The target is the DUF2513 domain-containing protein from Veillonella, and the sequence shown may be a single domain of it.

Target sequence: MKIDYSLCRDILLTVQNSPLPSVNNNDSINFPDINRIIIDYHIHILVYNGLLSGKNASSKSRDYLYLDLALTHDGQQFVDLLSSDTIWNKVKDYAIQKAIPLTFDTLIHIAQSLL

Starting antibody Fv, with VH and VL each numbered sequentially along the chain shown: VH: EVKLEESGGGLVQPGGSMKLSCAASGFTGKIRVMDWVRQSPEKGLEWVAEIFSIDDSQAIHYAESVKGRFTVSRDDSKSSVYLQMNSLRAEDTGIYYCSGPKYEYWGQGTLVTVSA VL: QVVLTQSPGIMSASPGEKVTITCSASSSISFIYWFQQKPGTSPKLWIYSTNNLNSGVPARFRGSGSGTSYSLTISRMEAEDAATYYCQQLSSLPYTFGGGTKLEIK

Predicted complex (target, then binder):
Amino acid sequence: MKIDYSLCRDILLTVQNSPLPSVNNNDSINFPDINRIIIDYHIHILVYNGLLSGKNASSKSRDYLYLDLALTHDGQQFVDLLSSDTIWNKVKDYAIQKAIPLTFDTLIHIAQSLL
Amino acid sequence: EVKLEESGGGLVQPGGSMKLSCAASGFTGKIRVMDWVRQSPEKGLEWVAEIFSIDDSQAIHYAESVKGRFTVSRDDSKSSVYLQMNSLRAEDTGIYYCSGPKYEYWGQGTLVTVSA
Amino acid sequence: QVVLTQSPGIMSASPGEKVTITCSASSSISFIYWFQQKPGTSPKLWIYSTNNLNSGVPARFRGSGSGTSYSLTISRMEAEDAATYYCQQLSSLPYTFGGGTKLEIK
């Protein structure tokens, strides 16, 4: 499954906008017209890459379930750099124009170079 | 047909100035990124500078070896990008290329010789 | 600044031989680009994002690597593959090229 970095950003923003330090679990994070398994996978990608923290509660009945999801320091820095749609679109366009692959690292580095 | 053409190279003394042009034609829409890359027998290929433009904003970056001496600019009415080179040194001698989006498009290069 | 070191600087290969050109980075990078250049012509983007062949590049070419170690491989050398190959990193500014590898046909 191809990583959707726009979905990753939207997940991080949802967690940042929580009035509490963490969200209970994956089910607290919802997007219209996006399948649950896709959201769960991207939450897993964010935890694995150190942008979210959470307690792994995955099982045979539910892949990629995490409890107490919160932004890490790196996750907070990512959102601080890339929460603006204007900056997000500039960063993506630059990557296209330079044929740079999108990753969490390249997104951060491009954002820093364009600011 | 997409084309980039550099011009303005030649012989110049150390400490002198020169302005290179990169004219673009045949592109559909505005070119938003352009790079200057130079080549010499001693150093091979060397990235020099880039200009990235989207909407009303620009980002311009330079190699450390040319920062403060070279300035990139653009003129959209002429579909052109420029490299103003000041305080030229012998080590700036080389063929200067402009390269377009995704490095898919390269001009033929223009020779700059910095010699006393 | 990331320094790219290419090895070998010059090499020869007979038709049909396997060729491997290496590019080593002074610090970890995420991806590499490869350019081919023949005498009297401009560089051509050959391989982008480590392992993607650019349009028109023969399938005998392969790119690989990660971290600080990257390579360009030709499974079976052809006379038309004789050229100079450069690697480039775009992981951090300033962008840097390797010193080049001149590949000659025997």

A structure prediction model produced every structure and every binding outcome described here; none of them was measured.

## Round 1: K102Q in VH, L90A in VL

The predicted verdict on K102Q in VH with L90A in VL is severely reduced binding, and the starting design stays the incumbent. Lys102, in CDR-H3, packs against Ile96 and Ala99 of the target and pairs backbone to backbone with the target's Gln97. Leu90, in CDR-L3, makes only slight contact with Lys98 and Ile100. With both changes the model no longer settles on a binding pose, so the new contacts are unknown. Alanine is smaller than leucine and may leave a gap in the light chain, but the round does not separate the two changes.

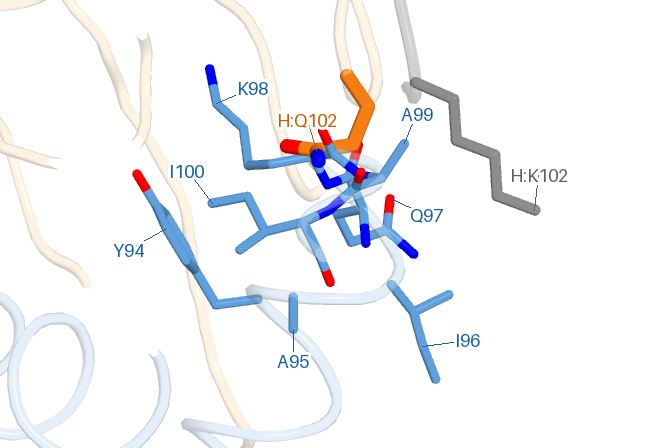
K102Q in VH near target residues Ile96, Gln97 and Ala99, modelled on the earlier pose, with the old side chain gray, the new one orange and the target blue. The close-ups each come from a single predicted structure, whose polar contacts are dashed; the text follows the consensus of the predictions, so the two can differ.

## Round 2: F52G and Y103R in VH

Against the target, F52G and Y103R, both in VH, are predicted to make for a far worse binder, and the incumbent is unchanged. In CDR-H2, Phe52 rests its ring on the target's Asp93, Tyr94 and Leu114. In CDR-H3, Tyr103 hydrogen-bonds to the target's Lys98. Neither replacement can be placed with confidence. Glycine has no side chain to take over the packing of the ring, which probably matters here, though Arg103 could be equally to blame.

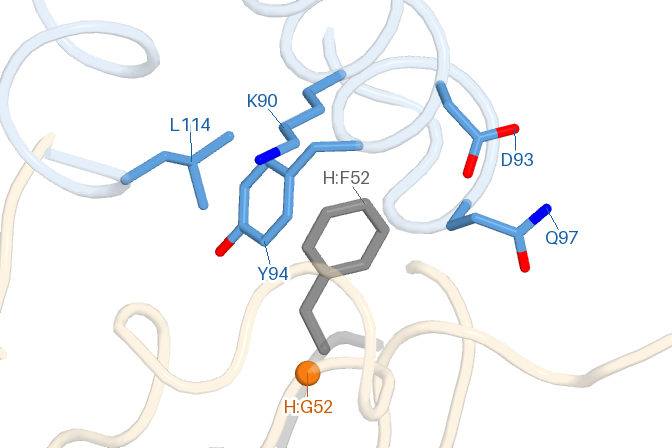
F52G in VH, modelled on the earlier pose, with Asp93, Tyr94 and Leu114 among the target residues drawn.

## Round 3: F52L and S57N in VH

All told, the variant with F52L and S57N in VH is predicted to bind the target much more weakly, so the incumbent holds. Phe52 again gives up its packing on Asp93, Tyr94 and Leu114 of the target. Ser57, also in CDR-H2, gives up a hydrogen bond to the target's Lys90. The model offers no reliable placement for either new residue. Leucine is nonpolar like phenylalanine but smaller and not aromatic, so it may fill this surface less well; the part played by Asn57 remains open.

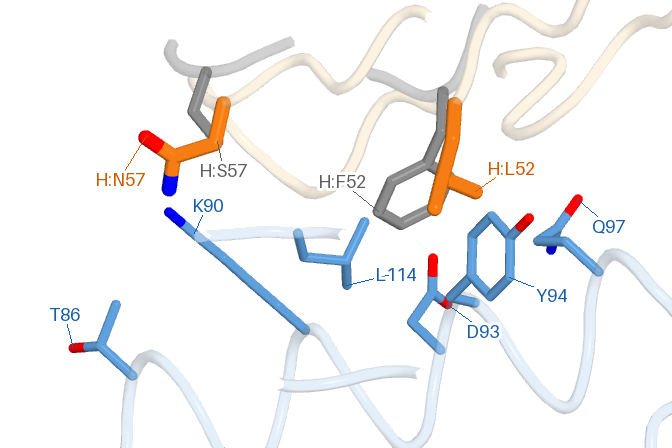
F52L and S57N in VH, modelled on the earlier pose, with Lys90, Asp93, Tyr94 and Leu114 among the target residues drawn.

## Round 4: D35T and F52Y in VH

Scoring of D35T and F52Y, both in VH, places the pair far below the incumbent in predicted binding, and neither is carried forward. Asp35, in CDR-H1, forms a salt bridge with the target's Lys98, while Phe52 packs on the target's Asp93, Tyr94 and Leu114. The binding pose becomes uncertain once both are replaced. Threonine carries no charge and cannot restore the salt bridge, which is a likely contributor. Tyr52 keeps an aromatic ring but adds a polar hydroxyl, and its separate effect is not known.

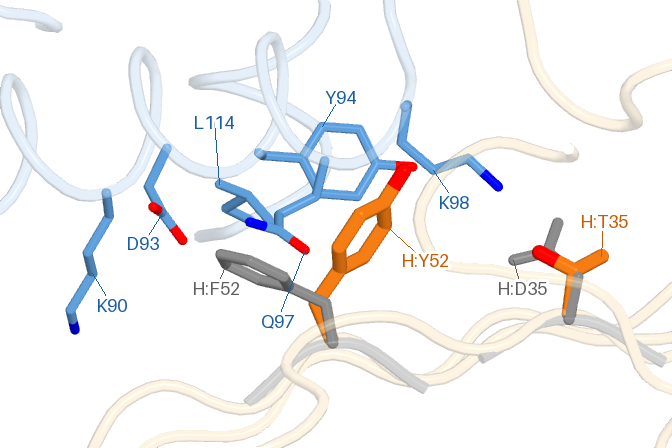
D35T and F52Y in VH, modelled on the earlier pose, with Asp93, Tyr94, Lys98 and Leu114 among the target residues drawn.

## Round 5: R32H in VH, Y95I in VL

Consider R32H in VH together with Y95I in VL: the pair is predicted to hurt binding to the target badly, and the incumbent remains in place. Arg32, in CDR-H1, forms a salt bridge with the target's Asp93. Tyr95, in CDR-L3, hydrogen-bonds to the target's Tyr94. No trustworthy pose emerges for the variant. Histidine is mostly uncharged at neutral pH, so it may answer Asp93 less strongly than arginine does. Whether Ile95 shares the blame cannot be told from this round.

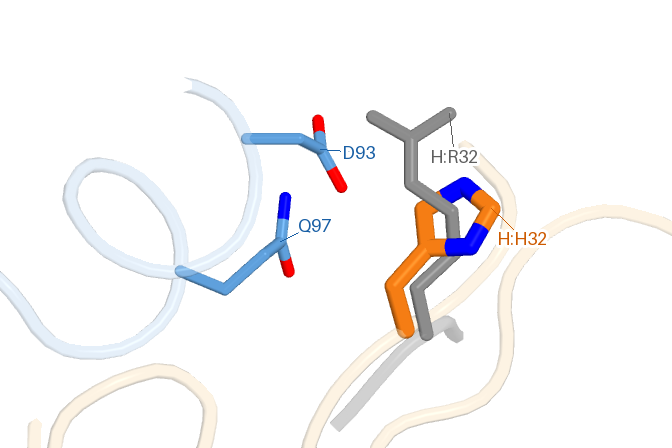
R32H in VH, modelled on the earlier pose, with the target's Asp93 and Gln97.

## Round 6: R32K in VH, Y33K in VL

The predicted verdict on R32K in VH with Y33K in VL is strongly reduced binding, and the incumbent stands. Arg32 is the partner of the target's Asp93, and lysine keeps its positive charge. Tyr33, in CDR-L1, packs on the target's Ala99, and its side chain hydrogen-bonds to the backbone of Lys98, Ala99 and Ile100. After the changes the model cannot place the binder with any assurance. Lys33 brings a positive charge close to the target's own Lys98, and that repulsion may contribute, although Lys32 is not cleared.

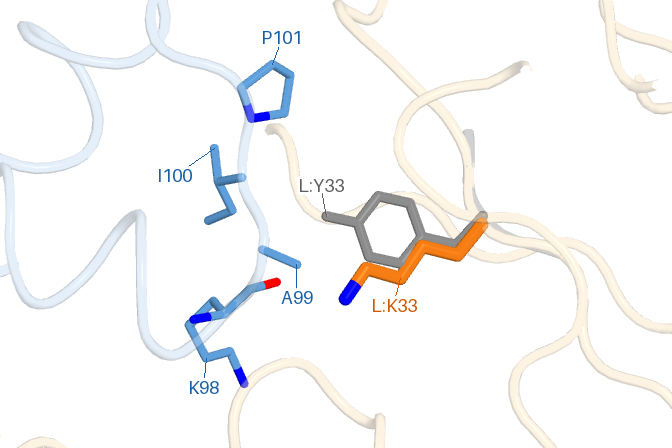
Y33K in VL, modelled on the earlier pose, with the target's Lys98, Ala99, Ile100 and Pro101.

## Round 7: F31Y and Y95P in VL

Against the target, F31Y and Y95P, both in VL, are expected to make for a much worse binder, and the incumbent is kept. Phe31, in CDR-L1, packs on Ile100, Pro101 and Thr106 of the target, and Tyr95 hydrogen-bonds to the target's Tyr94. The contacts of the two new residues cannot be read, because the predicted pose is unreliable. Tyrosine adds a polar hydroxyl where phenylalanine meets a largely nonpolar patch, a possible cost. Pro95 may matter as much or more.

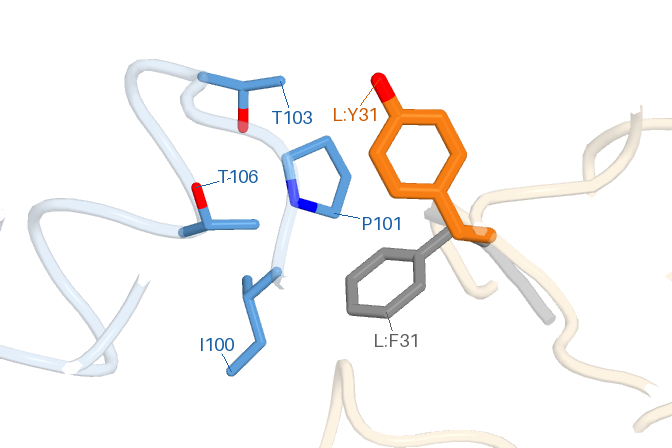
F31Y in VL, modelled on the earlier pose, with the target's Ile100, Pro101, Thr103 and Thr106.

## Round 8: I54H in VH, S49N in VL

All told, the variant with I54H in VH and S49N in VL is predicted to bind the target more strongly, and it becomes the new incumbent. Ile54, in CDR-H2, packs on the target's Lys90 and Asp93. His54 keeps that packing and adds a hydrogen bond to Asp93, a polar contact that isoleucine cannot make and a plausible source of the gain. In CDR-L2, residue 49 packs on the target's Pro101 before and after. Nearby, VH Ser57 loses its hydrogen bond to Lys90, while VH Phe52 now packs on that lysine. The two changes are not tested apart.

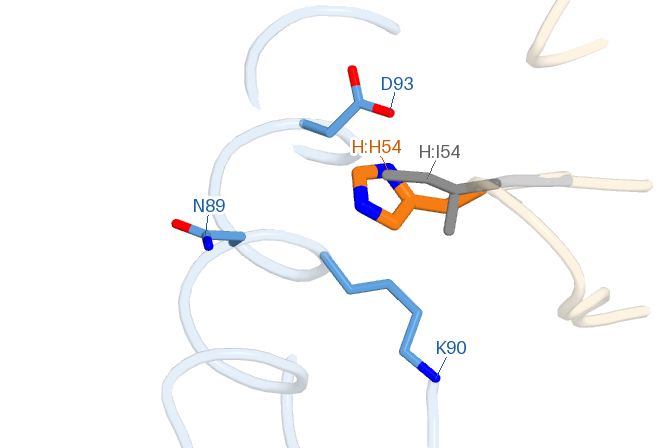
I54H in VH, with the target's Asn89, Lys90 and Asp93.

## Round 9: H54P in VH, L90V in VL

Scoring of H54P in VH with L90V in VL places the pair far below the incumbent in predicted binding, so His54 and Leu90 are retained. His54 packs on the target's Lys90 and Asp93 and hydrogen-bonds to Asp93; Leu90 packs on the target's Ile100. The variant has no dependable pose. Proline's nonpolar side chain cannot replace the hydrogen bond, but that alone is a thin explanation, since the original Ile54 lacked it too. Val90, slightly smaller than leucine, may also contribute.

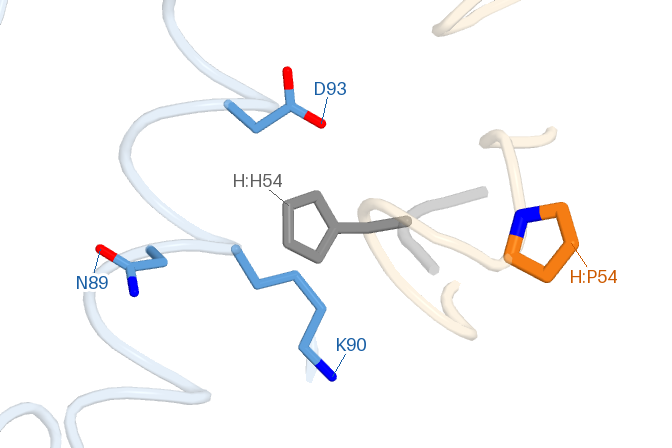
H54P in VH, modelled on the earlier pose, with the target's Asn89, Lys90 and Asp93.

## Round 10: Y33N and Y95Q in VL

Consider Y33N and Y95Q, both in VL: together they are predicted to leave binding about the same, and the incumbent is not replaced. Tyr33 gives up its packing on the target's Ala99 and its hydrogen bonds to the backbone of Lys98 and Ala99, and Asn33 finds no lasting contact. Tyr95 loses its hydrogen bond to the target's Tyr94, and Gln95 only grazes Lys98. Meanwhile VL Leu93 comes to pack on the target's Tyr94, Ile110 and Ser113. This new nonpolar packing may offset the losses.

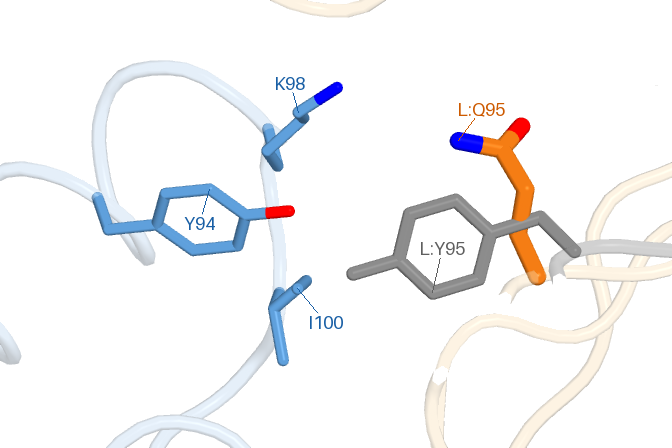
Y95Q in VL, with the target's Tyr94, Lys98 and Ile100.

## Round 11: Y103W in VH, Y33W in VL

The predicted verdict on Y103W in VH with Y33W in VL is improved binding, and both changes enter the incumbent. In CDR-H3, Tyr103 hydrogen-bonds to the target's Lys98, whereas Trp103 packs on that same lysine. In CDR-L1, Tyr33 trades its packing on Ala99 and its hydrogen bonds to the target's backbone for packing of Trp33 on Ile100 and Pro101. Tryptophan's larger aromatic surface may cover these neighbors better, but the round does not show which tryptophan helps.

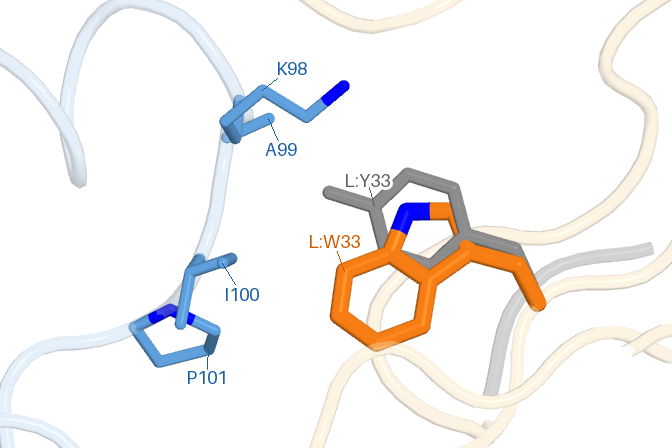
Y33W in VL, with the target's Lys98, Ala99, Ile100 and Pro101.

## Round 12: K102W in VH, N49M in VL

Against the target, K102W in VH and N49M in VL are predicted to make for a far worse binder, and the incumbent stays. Here the binder takes up a different pose. Lys102 had paired with Gln97 through the backbone and packed on Ala99. Trp102 instead packs on the target's Lys90, Tyr94, Gln97 and Leu114 and hydrogen-bonds to Asp93. Asn49 had packed on Pro101; Met49 now packs on Tyr94, His109 and Ser113. Tryptophan's bulk may not fit the original arrangement. Many new contacts do not guarantee a better prediction.

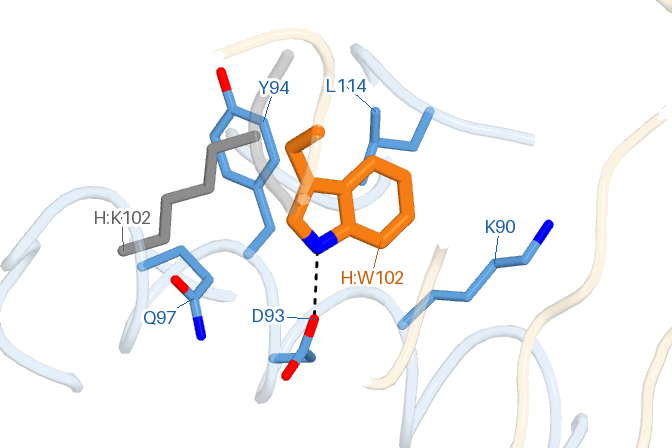
K102W in VH, with the old binder laid onto the new pose and the target's Lys90, Asp93, Tyr94, Gln97 and Leu114.

## Round 13: F31M and W33S in VL

All told, the variant with F31M and W33S in VL is predicted to bind the target about as well as before, and the incumbent is retained. Phe31 packs on the target's Pro101, Thr103 and Thr106, while Met31 keeps only Pro101. Trp33 packs on Ile100 and Pro101, and the small Ser33 holds no stable contact. The lost contacts do not account for the level result. It does suggest that Trp33 is not essential, at least when Met31 is beside it.

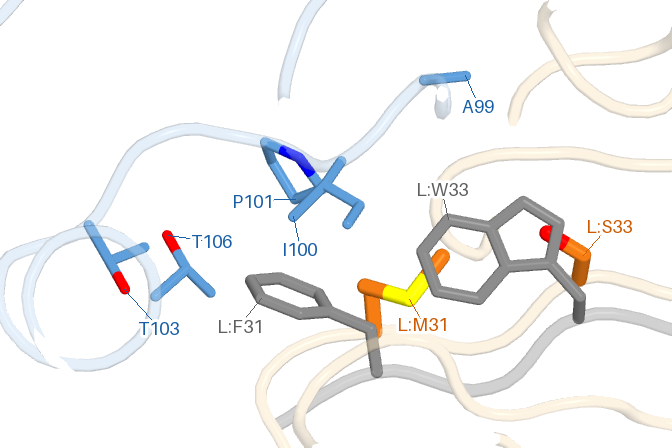
F31M and W33S in VL, with Ile100, Pro101, Thr103 and Thr106 among the target residues drawn.

## Round 14: S53E in VH, Y95F in VL

Scoring of S53E in VH with Y95F in VL places the pair roughly level with the incumbent in predicted binding, and neither change is adopted. Residue 53, in CDR-H2, brushes the target's Asp93 as serine and does so again as glutamate. Tyr95 hydrogen-bonds to the target's Tyr94 and packs on Lys98; Phe95 keeps only the packing on Lys98. Phenylalanine lacks the polar hydroxyl but keeps the aromatic ring, which may be enough at this position.

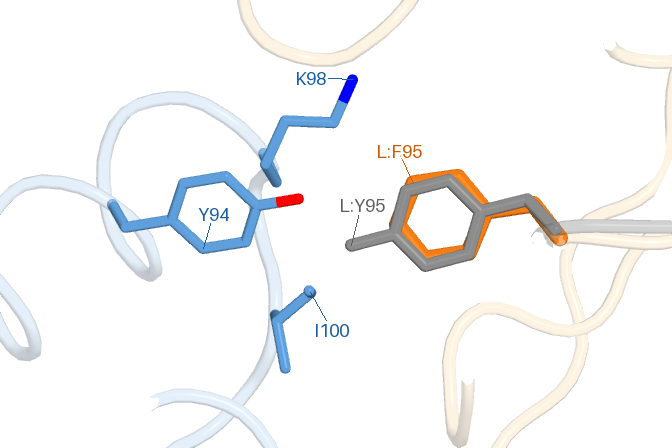
Y95F in VL, with the target's Tyr94, Lys98 and Ile100.

## Round 15: D35F in VH, F31Y in VL

Consider D35F in VH with F31Y in VL: the pair is predicted to hurt binding to the target severely, and the incumbent is unchanged. Asp35 forms a salt bridge with the target's Lys98. Phe31 packs on the target's Pro101, Thr103 and Thr106. The model gives no convincing pose with the replacements. Phenylalanine has no negative charge to offer Lys98, a likely part of the loss, but Tyr31 is present too and the effects stay entangled.

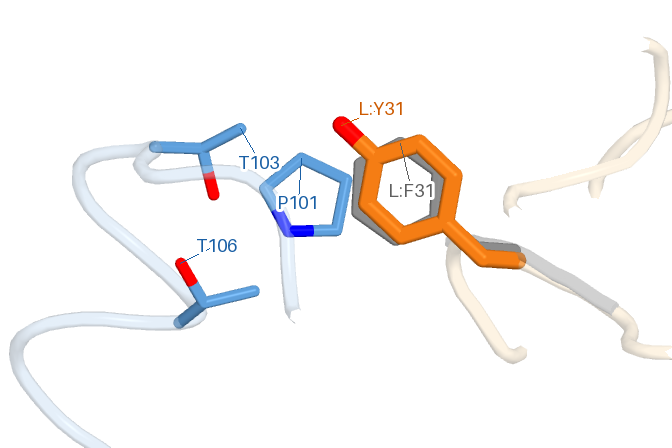
F31Y in VL, modelled on the earlier pose, with the target's Pro101, Thr103 and Thr106.

## Round 16: N49S and S91L in VL

The predicted verdict on N49S and S91L, both in VL, is improved binding, and the pair joins the incumbent. Position 49 returns to its original serine and still packs on the target's Pro101. In CDR-L3, Ser91 hydrogen-bonds to the target's His109 through its backbone, while Leu91 packs on Thr106 and His109. Leucine's larger nonpolar side chain may cover this part of the target better. That is the more visible change in contacts, but a contribution from Ser49 is not excluded.

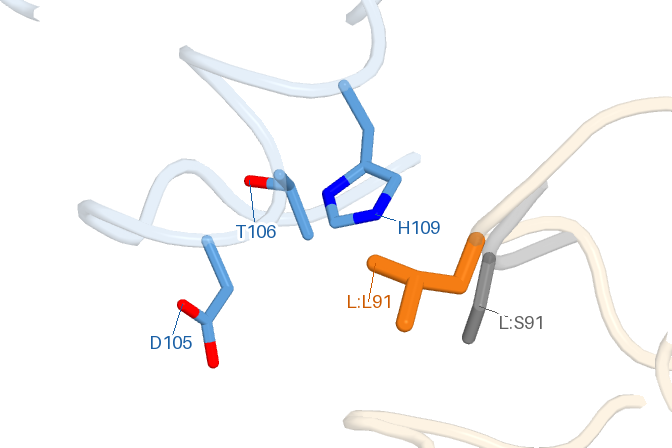
S91L in VL, with the target's Asp105, Thr106 and His109.

## Round 17: K102Q in VH, L93F in VL

Against the target, K102Q in VH and L93F in VL are predicted to make for an essentially unchanged binder, so the incumbent remains. Gln102 keeps the backbone pairing with the target's Gln97 and the packing on Ala99, and its side chain adds a hydrogen bond to the backbone of Ile96. In CDR-L3, Leu93 scarcely meets the target's Ser113, whereas Phe93 packs on it. The contacts gained do not explain why the prediction fails to move.

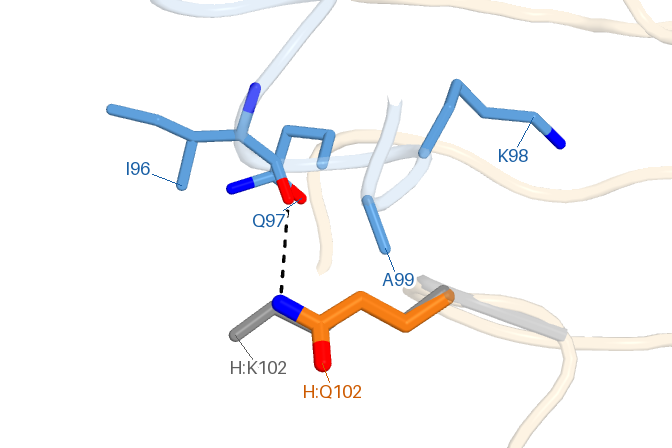
K102Q in VH, with the target's Ile96, Gln97, Lys98 and Ala99.

## Round 18: S57D and K102Q in VH

All told, the variant with S57D and K102Q in VH is predicted to bind the target no differently, to within a small margin, and the incumbent stands. Ser57 hydrogen-bonds to the target's Lys90; Asp57 forms a salt bridge with it, as opposite charges allow. Gln102 again keeps its contacts with Gln97 and Ala99 and adds the hydrogen bond to the backbone of Ile96. Neither addition registers as a gain, and the contacts do not say why.

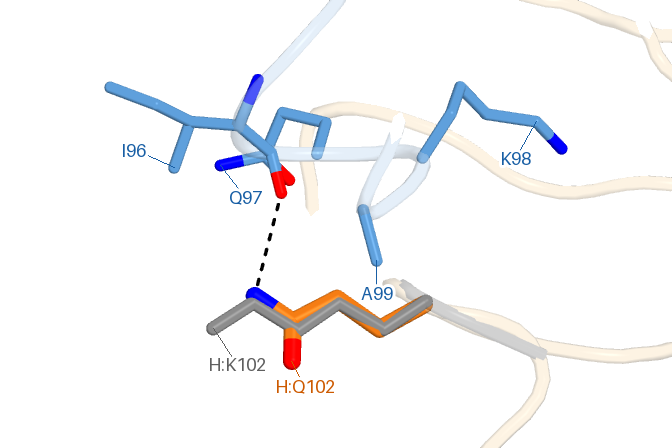
K102Q in VH, drawn from the variant that also carries S57D, with the target's Ile96, Gln97, Lys98 and Ala99.

## Final design

The overall best is the incumbent from round 16, predicted to bind far better than the starting design. It differs from the start by I54H and Y103W in VH and by Y33W and S91L in VL.

Final design: VH: EVKLEESGGGLVQPGGSMKLSCAASGFTGKIRVMDWVRQSPEKGLEWVAEIFSHDDSQAIHYAESVKGRFTVSRDDSKSSVYLQMNSLRAEDTGIYYCSGPKWEYWGQGTLVTVSA VL: QVVLTQSPGIMSASPGEKVTITCSASSSISFIWWFQQKPGTSPKLWIYSTNNLNSGVPARFRGSGSGTSYSLTISRMEAEDAATYYCQQLLSLPYTFGGGTKLEIK

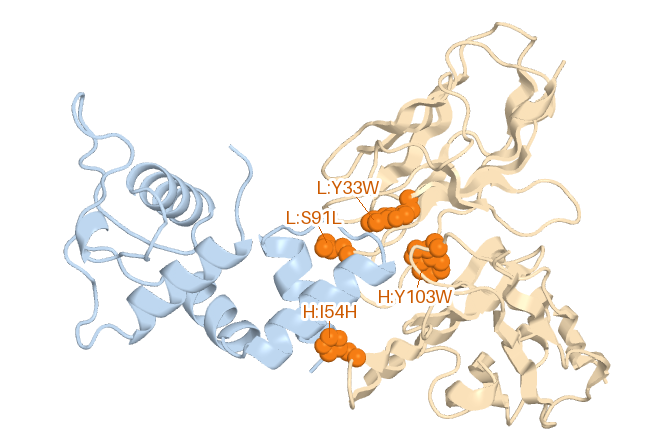
The whole final complex, with the target pale blue, the binder pale orange and the side chains that differ from the start shown as orange spheres.

## What this target wants from a binder

The predictions favor a heavy chain that matches the charges on the target's helices. Arg32 faces Asp93, and Asp35 faces Lys98. Every replacement tried at either position coincides with a collapse in predicted binding, though always alongside a second change. Keeping both charges is the cautious choice, and lysine is not a proven stand-in for Arg32.

Position 52 of VH appears to want phenylalanine: glycine, leucine and tyrosine all appear in failed pairs. Next to it, His54 suits Asp93 and Lys90, while proline is best avoided. Trp103 is a good candidate for covering Lys98; arginine there appears only in a failed pair. Position 102 accepts lysine or glutamine in the later designs, but tryptophan coincides with a shifted pose and much weaker predicted binding.

On the light chain, the target's loop from Ala99 to Thr103 and the neighboring Thr106 and His109 favor mostly nonpolar cover. Leu91 is the promising addition. Phe31 and Leu90 are best kept: tyrosine at 31 and smaller residues at 90 occur only in failed pairs, although methionine at 31 is tolerated in one combination. Serine at position 49 is sufficient. Position 33 is forgiving, since asparagine and serine hold level in their pairs, but lysine is a risk near Lys98. Position 95 tolerates phenylalanine or glutamine, while isoleucine and proline appear only in failures.

Because the changes were always made in pairs, these are leanings for each position, not isolated effects. The predictions also caution against counting contacts: several variants gain them without any predicted gain in binding.